Minibinder design against a Ribosomal_L12_N domain-containing protein

The target was the Ribosomal_L12_N domain-containing protein of Hymenolepis diminuta, possibly just one domain of it.

Target sequence: MHIIGDRRFHRTSSYTSFSDSSNMPSEAEIETALKAKAVNGKITVKDVLAALPGLGVATDKVETHLNEKKDANNHVDLGETITFIASL

Starting minibinder sequence: DLLKIISAIDDIKDNISIIKIIKKAMKQLIKKIKQIIKKLAQNPGHSDSEKLRKEIIKKTKLLTSHTKTLKKNKRDIIEDIITIIKLLLA

Here is the predicted structure of the unmutated complex.
Amino acid sequence: MHIIGDRRFHRTSSYTSFSDSSNMPSEAEIETALKAKAVNGKITVKDVLAALPGLGVATDKVETHLNEKKDANNHVDLGETITFIASL
Amino acid sequence: DLLKIISAIDDIKDNISIIKIIKKAMKQLIKKIKQIIKKLAQNPGHSDSEKLRKEIIKKTKLLTSHTKTLKKNKRDIIEDIITIIKLLLA
Repeated sequence: MHIIGDRRFHRTSSYTSFSDSSNMPSEAEIETALKAKAVNGKITVKDVLAALPGLGVATDKVETHLNEKKDANNHVDLGETITFIASL
Repeated sequence: DLLKIISAIDDIKDNISIIKIIKKAMKQLIKKIKQIIKKLAQNPGHSDSEKLRKEIIKKTKLLTSHTKTLKKNKRDIIEDIITIIKLLLA
């Protein structure tokens, strides 16, 4: 009884309420996840891809978009990327 | 040419990191799907059965998407290795 599947019994905690309710991240959740990796309003393609699984976002469609929008240094605009992911 | 080799090695490292993250996410999705299937089996005819089935479909679509990303990142590593070999043989 002391250690009863700790992860399974923490569904009601504050952090699980954001991921389970809709399977669709809000724009604020997307911004929070990506802004931590951004520098001067830019973020690398790889840093965006790394954040998508935790947000529950389909990675293949976003990857295609990022490869079309990236600059020569593999960076994309943070604001445009947040808006695109939220529109899915 | 040396800068191009270094860049390819760095890209390989990035792709490996992405693959590890994707694999972890896929394991979690599989675990959640199994939990949902268990709930459906234990409570046949529960009022939430249709919602739970829709969750399985949604999570399975995410697994498919992650599989495609995994394959692409593995292919990118192979291309980087080929690039390094070509630069070394030139």

All structures and binding outcomes described here were predicted by computer, and none was measured.

The first candidate made the swap I18→N in the starting binder, and predicted affinity decreased sharply. I18, on the binder's first helix, had rested against the target's K46 and L49. With asparagine there, the binder could not be placed reliably on the target. A small polar amide was probably a poor partner for a leucine and the hydrocarbon stem of a lysine. The starting design remained the template, the best design so far and the one on which the next swap was made.

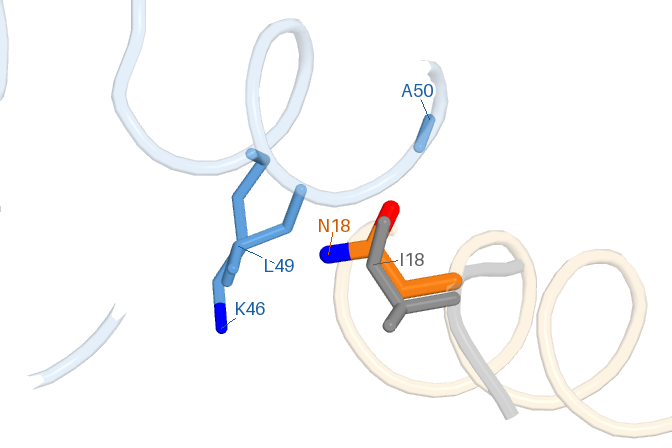
I18→N laid onto the earlier design's pose, with the old side chain in gray, the new one in orange and target residues K46, L49 and A50 in blue. Here and below, any dashes link polar atoms that lie close in one sampled model; the discussion ignores those that don't recur across predictions.

D11→E/I18→R also brought a large decrease in predicted affinity. Binder D11 had only grazed the target's K46, while I18 had supplied nonpolar contact with K46 and L49, and the new complex was too uncertain to interpret. Arginine may have put an unwelcome positive charge beside K46, though the effects of the two swaps could not be separated. Neither was kept.

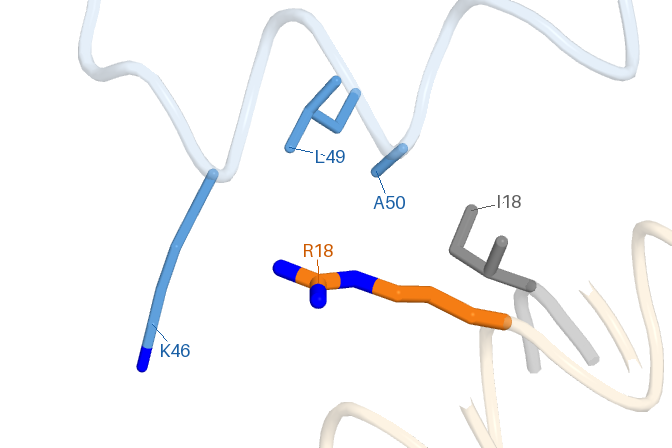
I18→R with target residues K46, L49 and A50.

With A25→V, predicted affinity decreased steeply. Binder A25, further along the first helix, had sat against the ring of the target's P53, and the valine candidate had no dependable binding mode. Valine is also nonpolar, so the likely problem was size: a spot that suited a single methyl group may have had no room for a branched side chain.

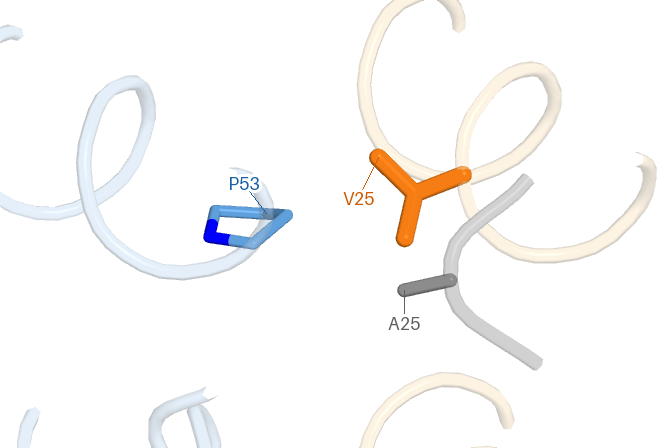
A25→V with target residue P53.

The swap H66→Y, on the binder's second helix, increased predicted affinity. Histidine had touched and hydrogen-bonded to the target's T59. Tyrosine still lay against T59 but also reached P53 and A58, and it formed a hydrogen bond to the backbone of V57. The larger ring seemed to cover more of this mostly nonpolar patch while offering a hydroxyl to the loop's main chain. Elsewhere, a close approach between two negative charges, binder D76 and target E63, disappeared. This candidate became the template.

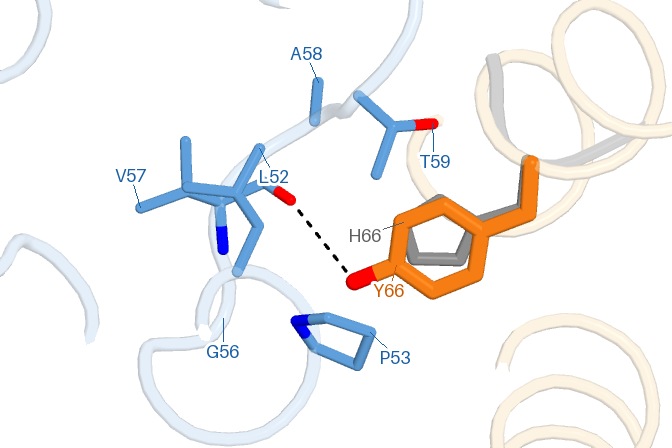
H66→Y with target residues L52, P53, G56, V57, A58 and T59.

Predicted affinity decreased greatly with I22→K/S65→G, which gave no trustworthy complex. Binder I22 had been at the fringe of the target's P53 and T59. S65 had been more closely involved, touching the target's A58 and hydrogen-bonding to the backbone of T59 and D60 as well as the D60 side chain. Glycine removed the serine hydroxyl and tends to loosen helices, while lysine added charge near a nonpolar patch. Either could have been responsible, and both were dropped.

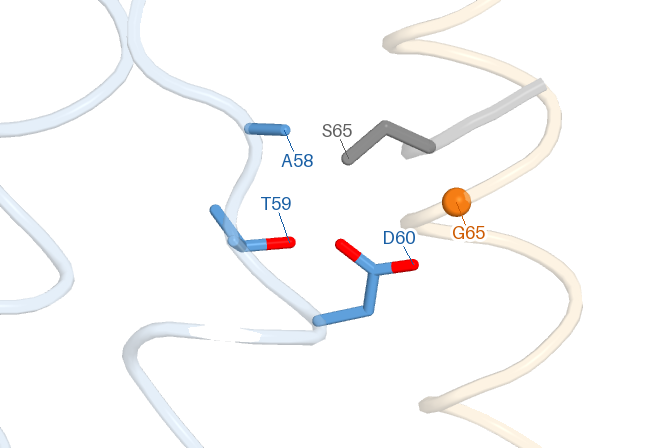
S65→G with target residues A58, T59 and D60.

T69→K produced a large decrease in predicted affinity. Binder T69 had nestled against the target's T59 and hydrogen-bonded to it and to the backbone of D60. Lysine gave these up and reached instead to the target's E63, forming a salt bridge. Binder D14 gained a salt bridge to target K46, but binder I18, Y66 and K68 lost their close packing with target L49, A58 and D60, respectively. The new charge pairs apparently could not make up for the close fit of a short hydroxyl side chain.

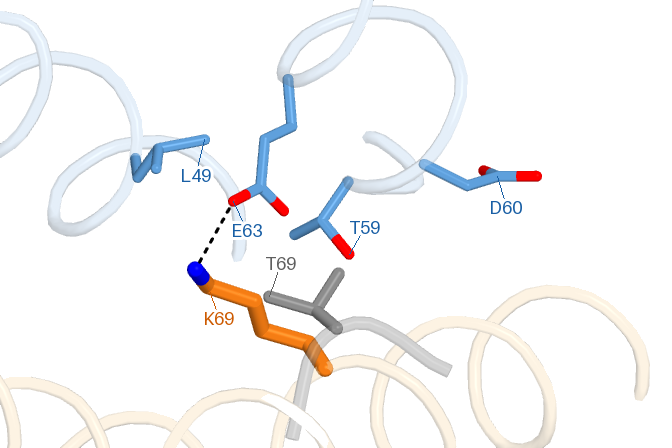
T69→K with target residues L49, T59, D60 and E63.

For A25→R/Y66→W, the result was a steep decrease in predicted affinity. Binder A25 and Y66 had both touched the target's P53, and Y66 had also engaged V57, A58 and T59. Once both were enlarged, no reliable docked structure emerged. Crowding around P53 would fit the earlier valine result at position 25, and tryptophan also lacks tyrosine's hydroxyl, but neither swap was tested alone. The template stayed as it was.

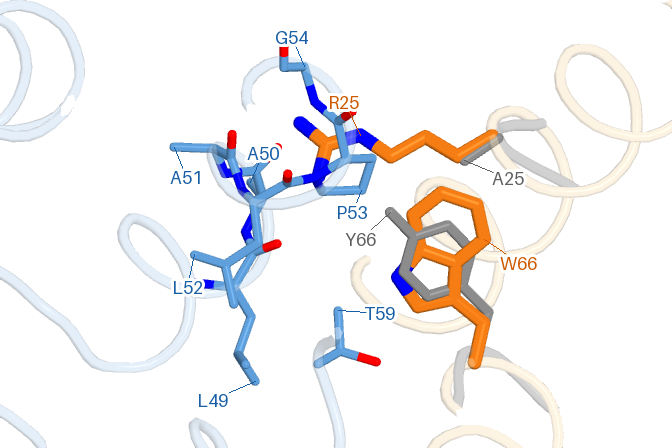
A25→R/Y66→W laid onto the earlier design's pose, with target residues L49, A50, A51, L52, P53, G54 and T59.

Predicted affinity increased with I18→L. Isoleucine had lain against the target's K46 and L49, whereas leucine contacted L49 and A50. Binder K68 also stopped packing against target D60. Leucine has the same size and nonpolar character as isoleucine but branches further from the backbone, which may have let it settle better against the target helix. Together with the asparagine and arginine results, this suggested a site that favored a hydrocarbon side chain and was sensitive to its shape. L18 joined Y66 in the template.

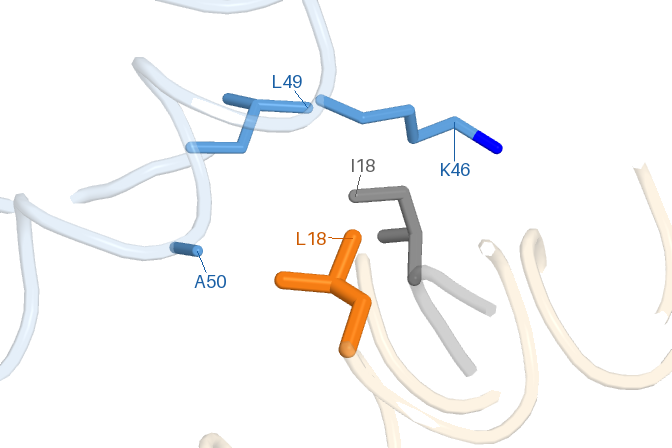
I18→L with target residues K46, L49 and A50.

The next candidate carried Y66→T, and its predicted affinity decreased heavily. Binder Y66 had spread across the target's P53, V57, A58 and T59, with a hydrogen bond to the V57 backbone. Threonine left the binder without a credible position on the target. It kept a hydroxyl, but was presumably too short to cover the patch or reach that backbone.

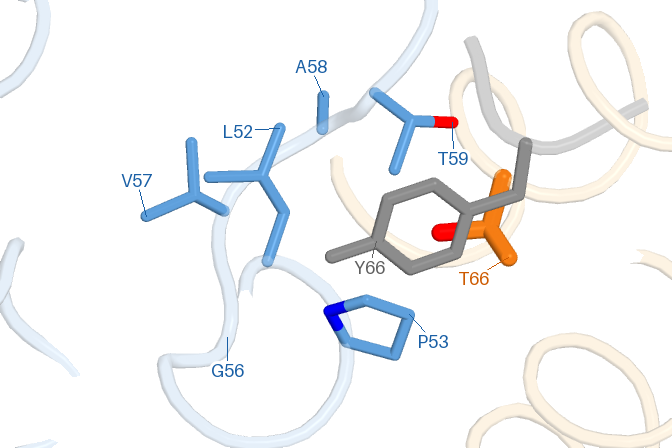
Y66→T with target residues L52, P53, G56, V57, A58 and T59.

S7→L left predicted affinity about the same. Neither serine nor leucine at this position, near the start of the binder's first helix, made lasting contact with the target. The added nonpolar surface evidently had no partner to bury it against, and the swap was not kept.

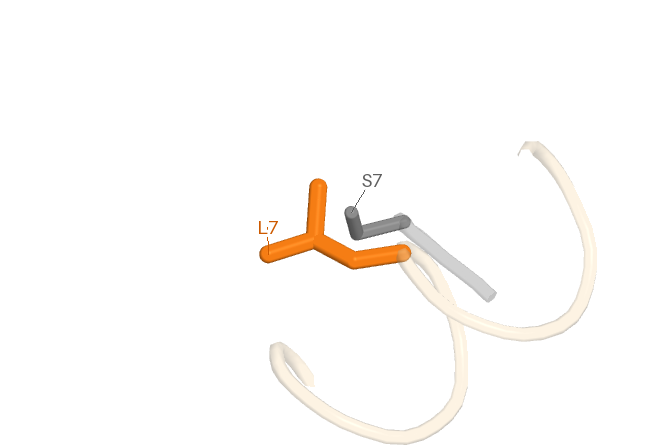
S7→L, with no target residue close enough to be drawn.

A large decrease in predicted affinity followed S65→Y. Binder S65 had sat against the target's A58 and made hydrogen bonds with T59 and D60, involving both backbone and side chains. The tyrosine candidate could not be docked with any certainty. Its ring probably did not fit where the binder's helix ran so close to the target's main chain. Along with the glycine candidate, it pointed to a need for a side chain that was both small and able to hydrogen-bond.

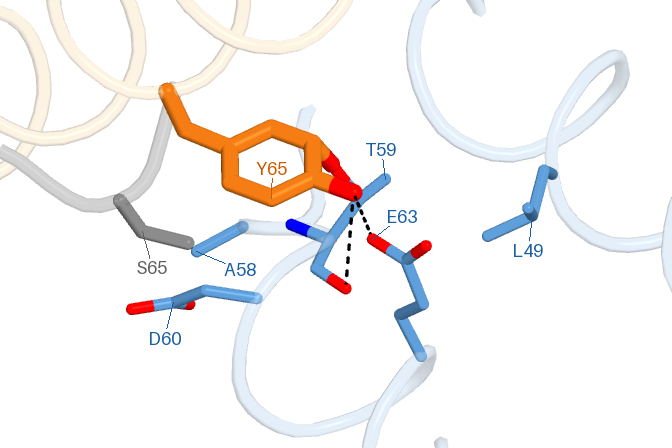
S65→Y with target residues L49, A58, T59, D60 and E63.

K51→R made little difference to predicted affinity. Binder K51, on the second helix, had formed a salt bridge with the target's D20, while arginine held no persistent contact despite keeping the positive charge. That outlying salt bridge therefore seemed to contribute little. The template retained lysine.

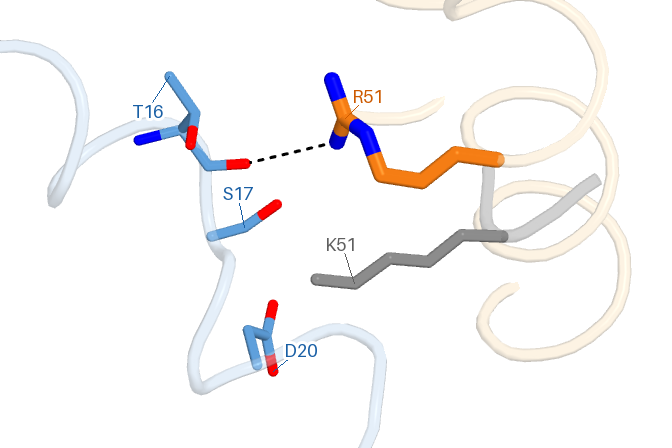
K51→R with target residues T16, S17 and D20.

With K68→H, predicted affinity was again essentially unchanged. The binder's lysine had paired with the target's D60, and the shorter, mostly neutral histidine did not stay in touch with the target. Salt bridges exposed to water often add little, which may explain why this one was dispensable. Histidine was not carried forward.

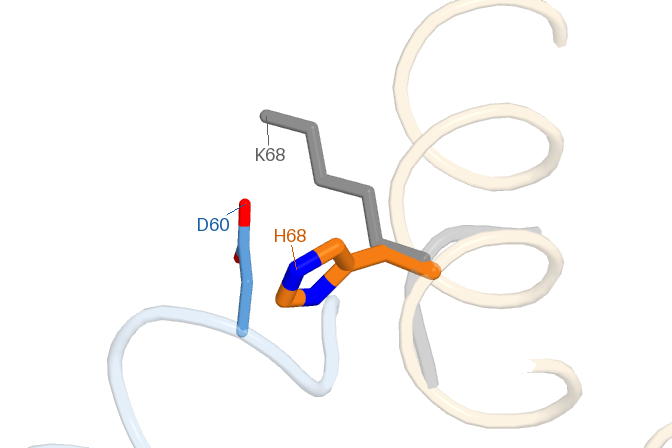
K68→H with target residue D60.

Predicted affinity held roughly level after E55→F. Binder E55 had only brushed the target's D20 and S21, and phenylalanine came to rest against S21. A small polar serine probably offered the ring too little nonpolar surface for the contact to matter, and the template kept E55.

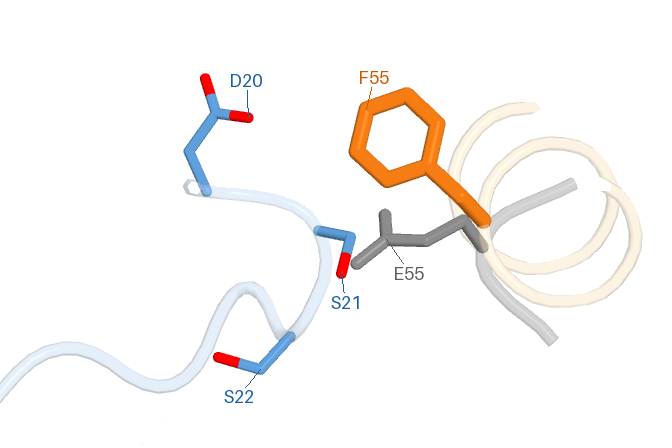
E55→F with target residues D20, S21 and S22.

The pair L18→G/K72→R decreased predicted affinity sharply. Binder L18 had contacted the target's L49 and A50, and K72 had lain along the target's E63 in a salt bridge. No convincing complex was obtained after the swaps. Losing the whole side chain at position 18 was a plausible cause, given that position's earlier sensitivity, but a contribution from arginine could not be excluded. Both swaps were discarded.

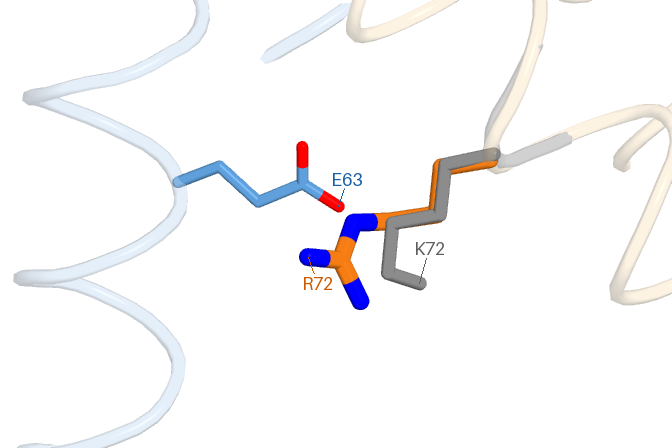
K72→R laid onto the earlier design's pose, with target residue E63.

Y66→Q led to a large decrease in predicted affinity. The tyrosine's contacts with target P53, V57, A58 and T59 gave way to a model in which the binder's placement was uncertain. Glutamine is longer than threonine and can hydrogen-bond, but it has no broad, flat face. Across the residues tried at binder position 66, the best fit seemed to be an aromatic ring of tyrosine's size with a polar tip.

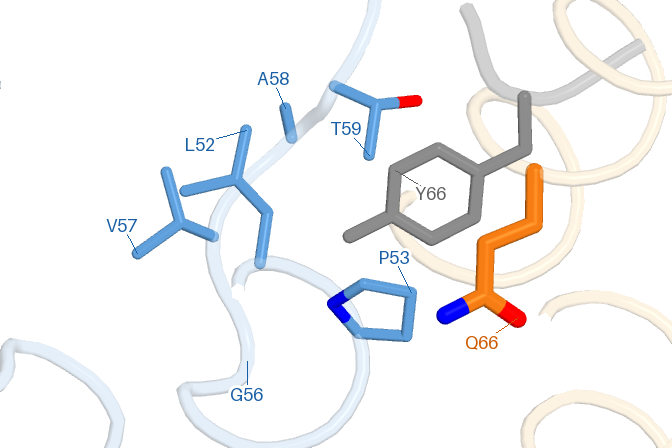
Y66→Q with target residues L52, P53, G56, V57, A58 and T59.

I22→L/D76→E increased predicted affinity. In the template, neither binder residue had kept up a contact with the target. L22 now lightly touched the target's P53 and T59, and the longer E76 reached the target's K46 to form a salt bridge, although it also came near the like charge of target E63. The new charge pair may have helped, as may the fit of leucine, but their shares were unknown because they arrived together. Both entered the template.

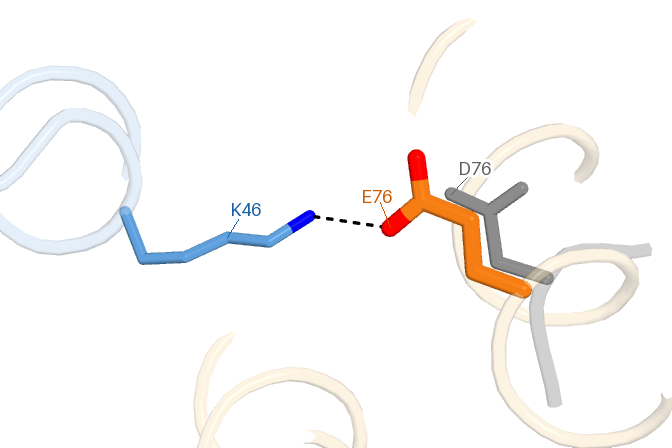
D76→E with target residue K46.

K51→R, tried on this newer template, caused no appreciable change in predicted affinity. This time neither lysine nor arginine at binder position 51 had a sustained contact with the target. That agreed with the earlier impression that the position lay outside the important part of the interface, and lysine stayed.

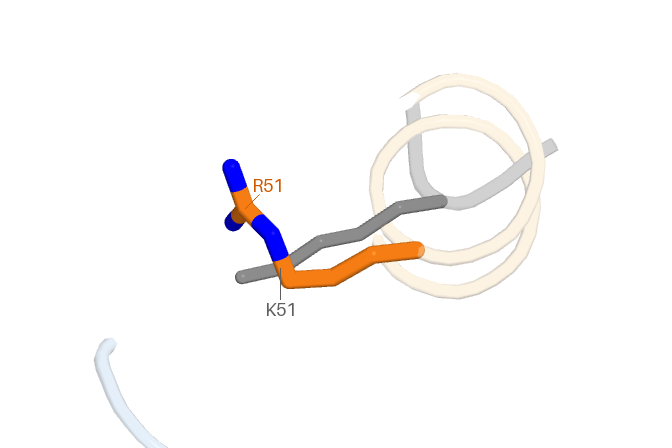
K51→R, with no target residue close enough to be drawn.

After D11→N, predicted affinity remained about where it had been. Aspartate and asparagine at binder position 11 both made only glancing contact with the target's K46. The negative charge there apparently mattered little, and the swap was not adopted.

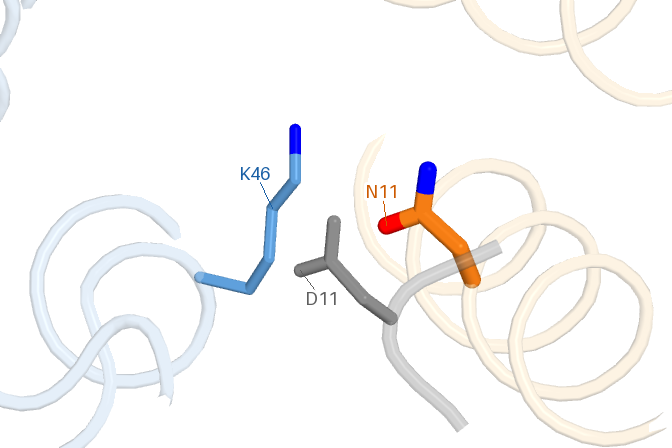
D11→N with target residue K46.

The best design overall carried I18→L/I22→L/Y66 in place of H66/D76→E, four swaps in all. Its predicted affinity had increased greatly over that of the starting binder, and its interface was modelled with confidence.

Final sequence: DLLKIISAIDDIKDNISLIKILKKAMKQLIKKIKQIIKKLAQNPGHSDSEKLRKEIIKKTKLLTSYTKTLKKNKREIIEDIITIIKLLLA

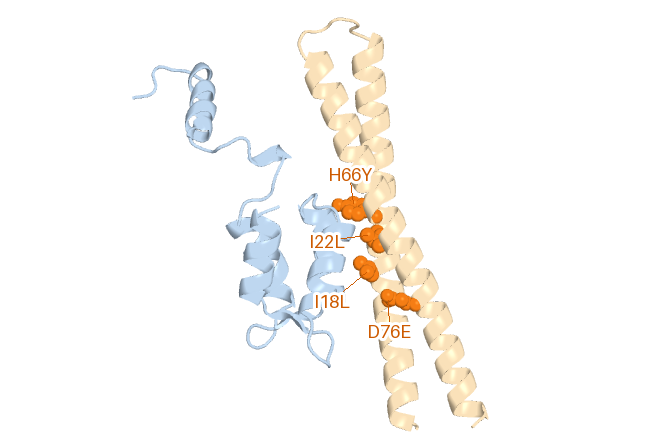
The whole final complex, with the target in pale blue, the binder in pale orange and the side chains that differ from the start as orange spheres.

The predictions favored a binder whose first helix presented well-fitting nonpolar side chains to the target's L49, A50 and P53. Leucine was the best residue tried at binder position 18, I21 lay against target A50, and position 25 did best as a small alanine facing P53. On the second helix, L62 covered the target's G56 to A58 loop, and tyrosine at position 66 spanned P53 to T59 while hydrogen-bonding to the V57 backbone. The short hydroxyl side chains of binder S65 and T69 suited the target's T59 and D60 region.

Around this core, the target's K46 was met by binder D14, N15, N73 and E76, and its E63 by binder K72. None of these was changed alone, and E76 was favored only in combination with L22. The predictions argued against polar or missing side chains at binder position 18, extra bulk at 25 or 65, short or flexible substitutes for the tyrosine at 66, and trading the hydrogen bonds of T69 for a salt bridge. The swaps tried at binder positions 7, 11, 51, 55 and 68 made little predicted difference, which suggested that close fit in the core mattered more to this target than contacts at the edge.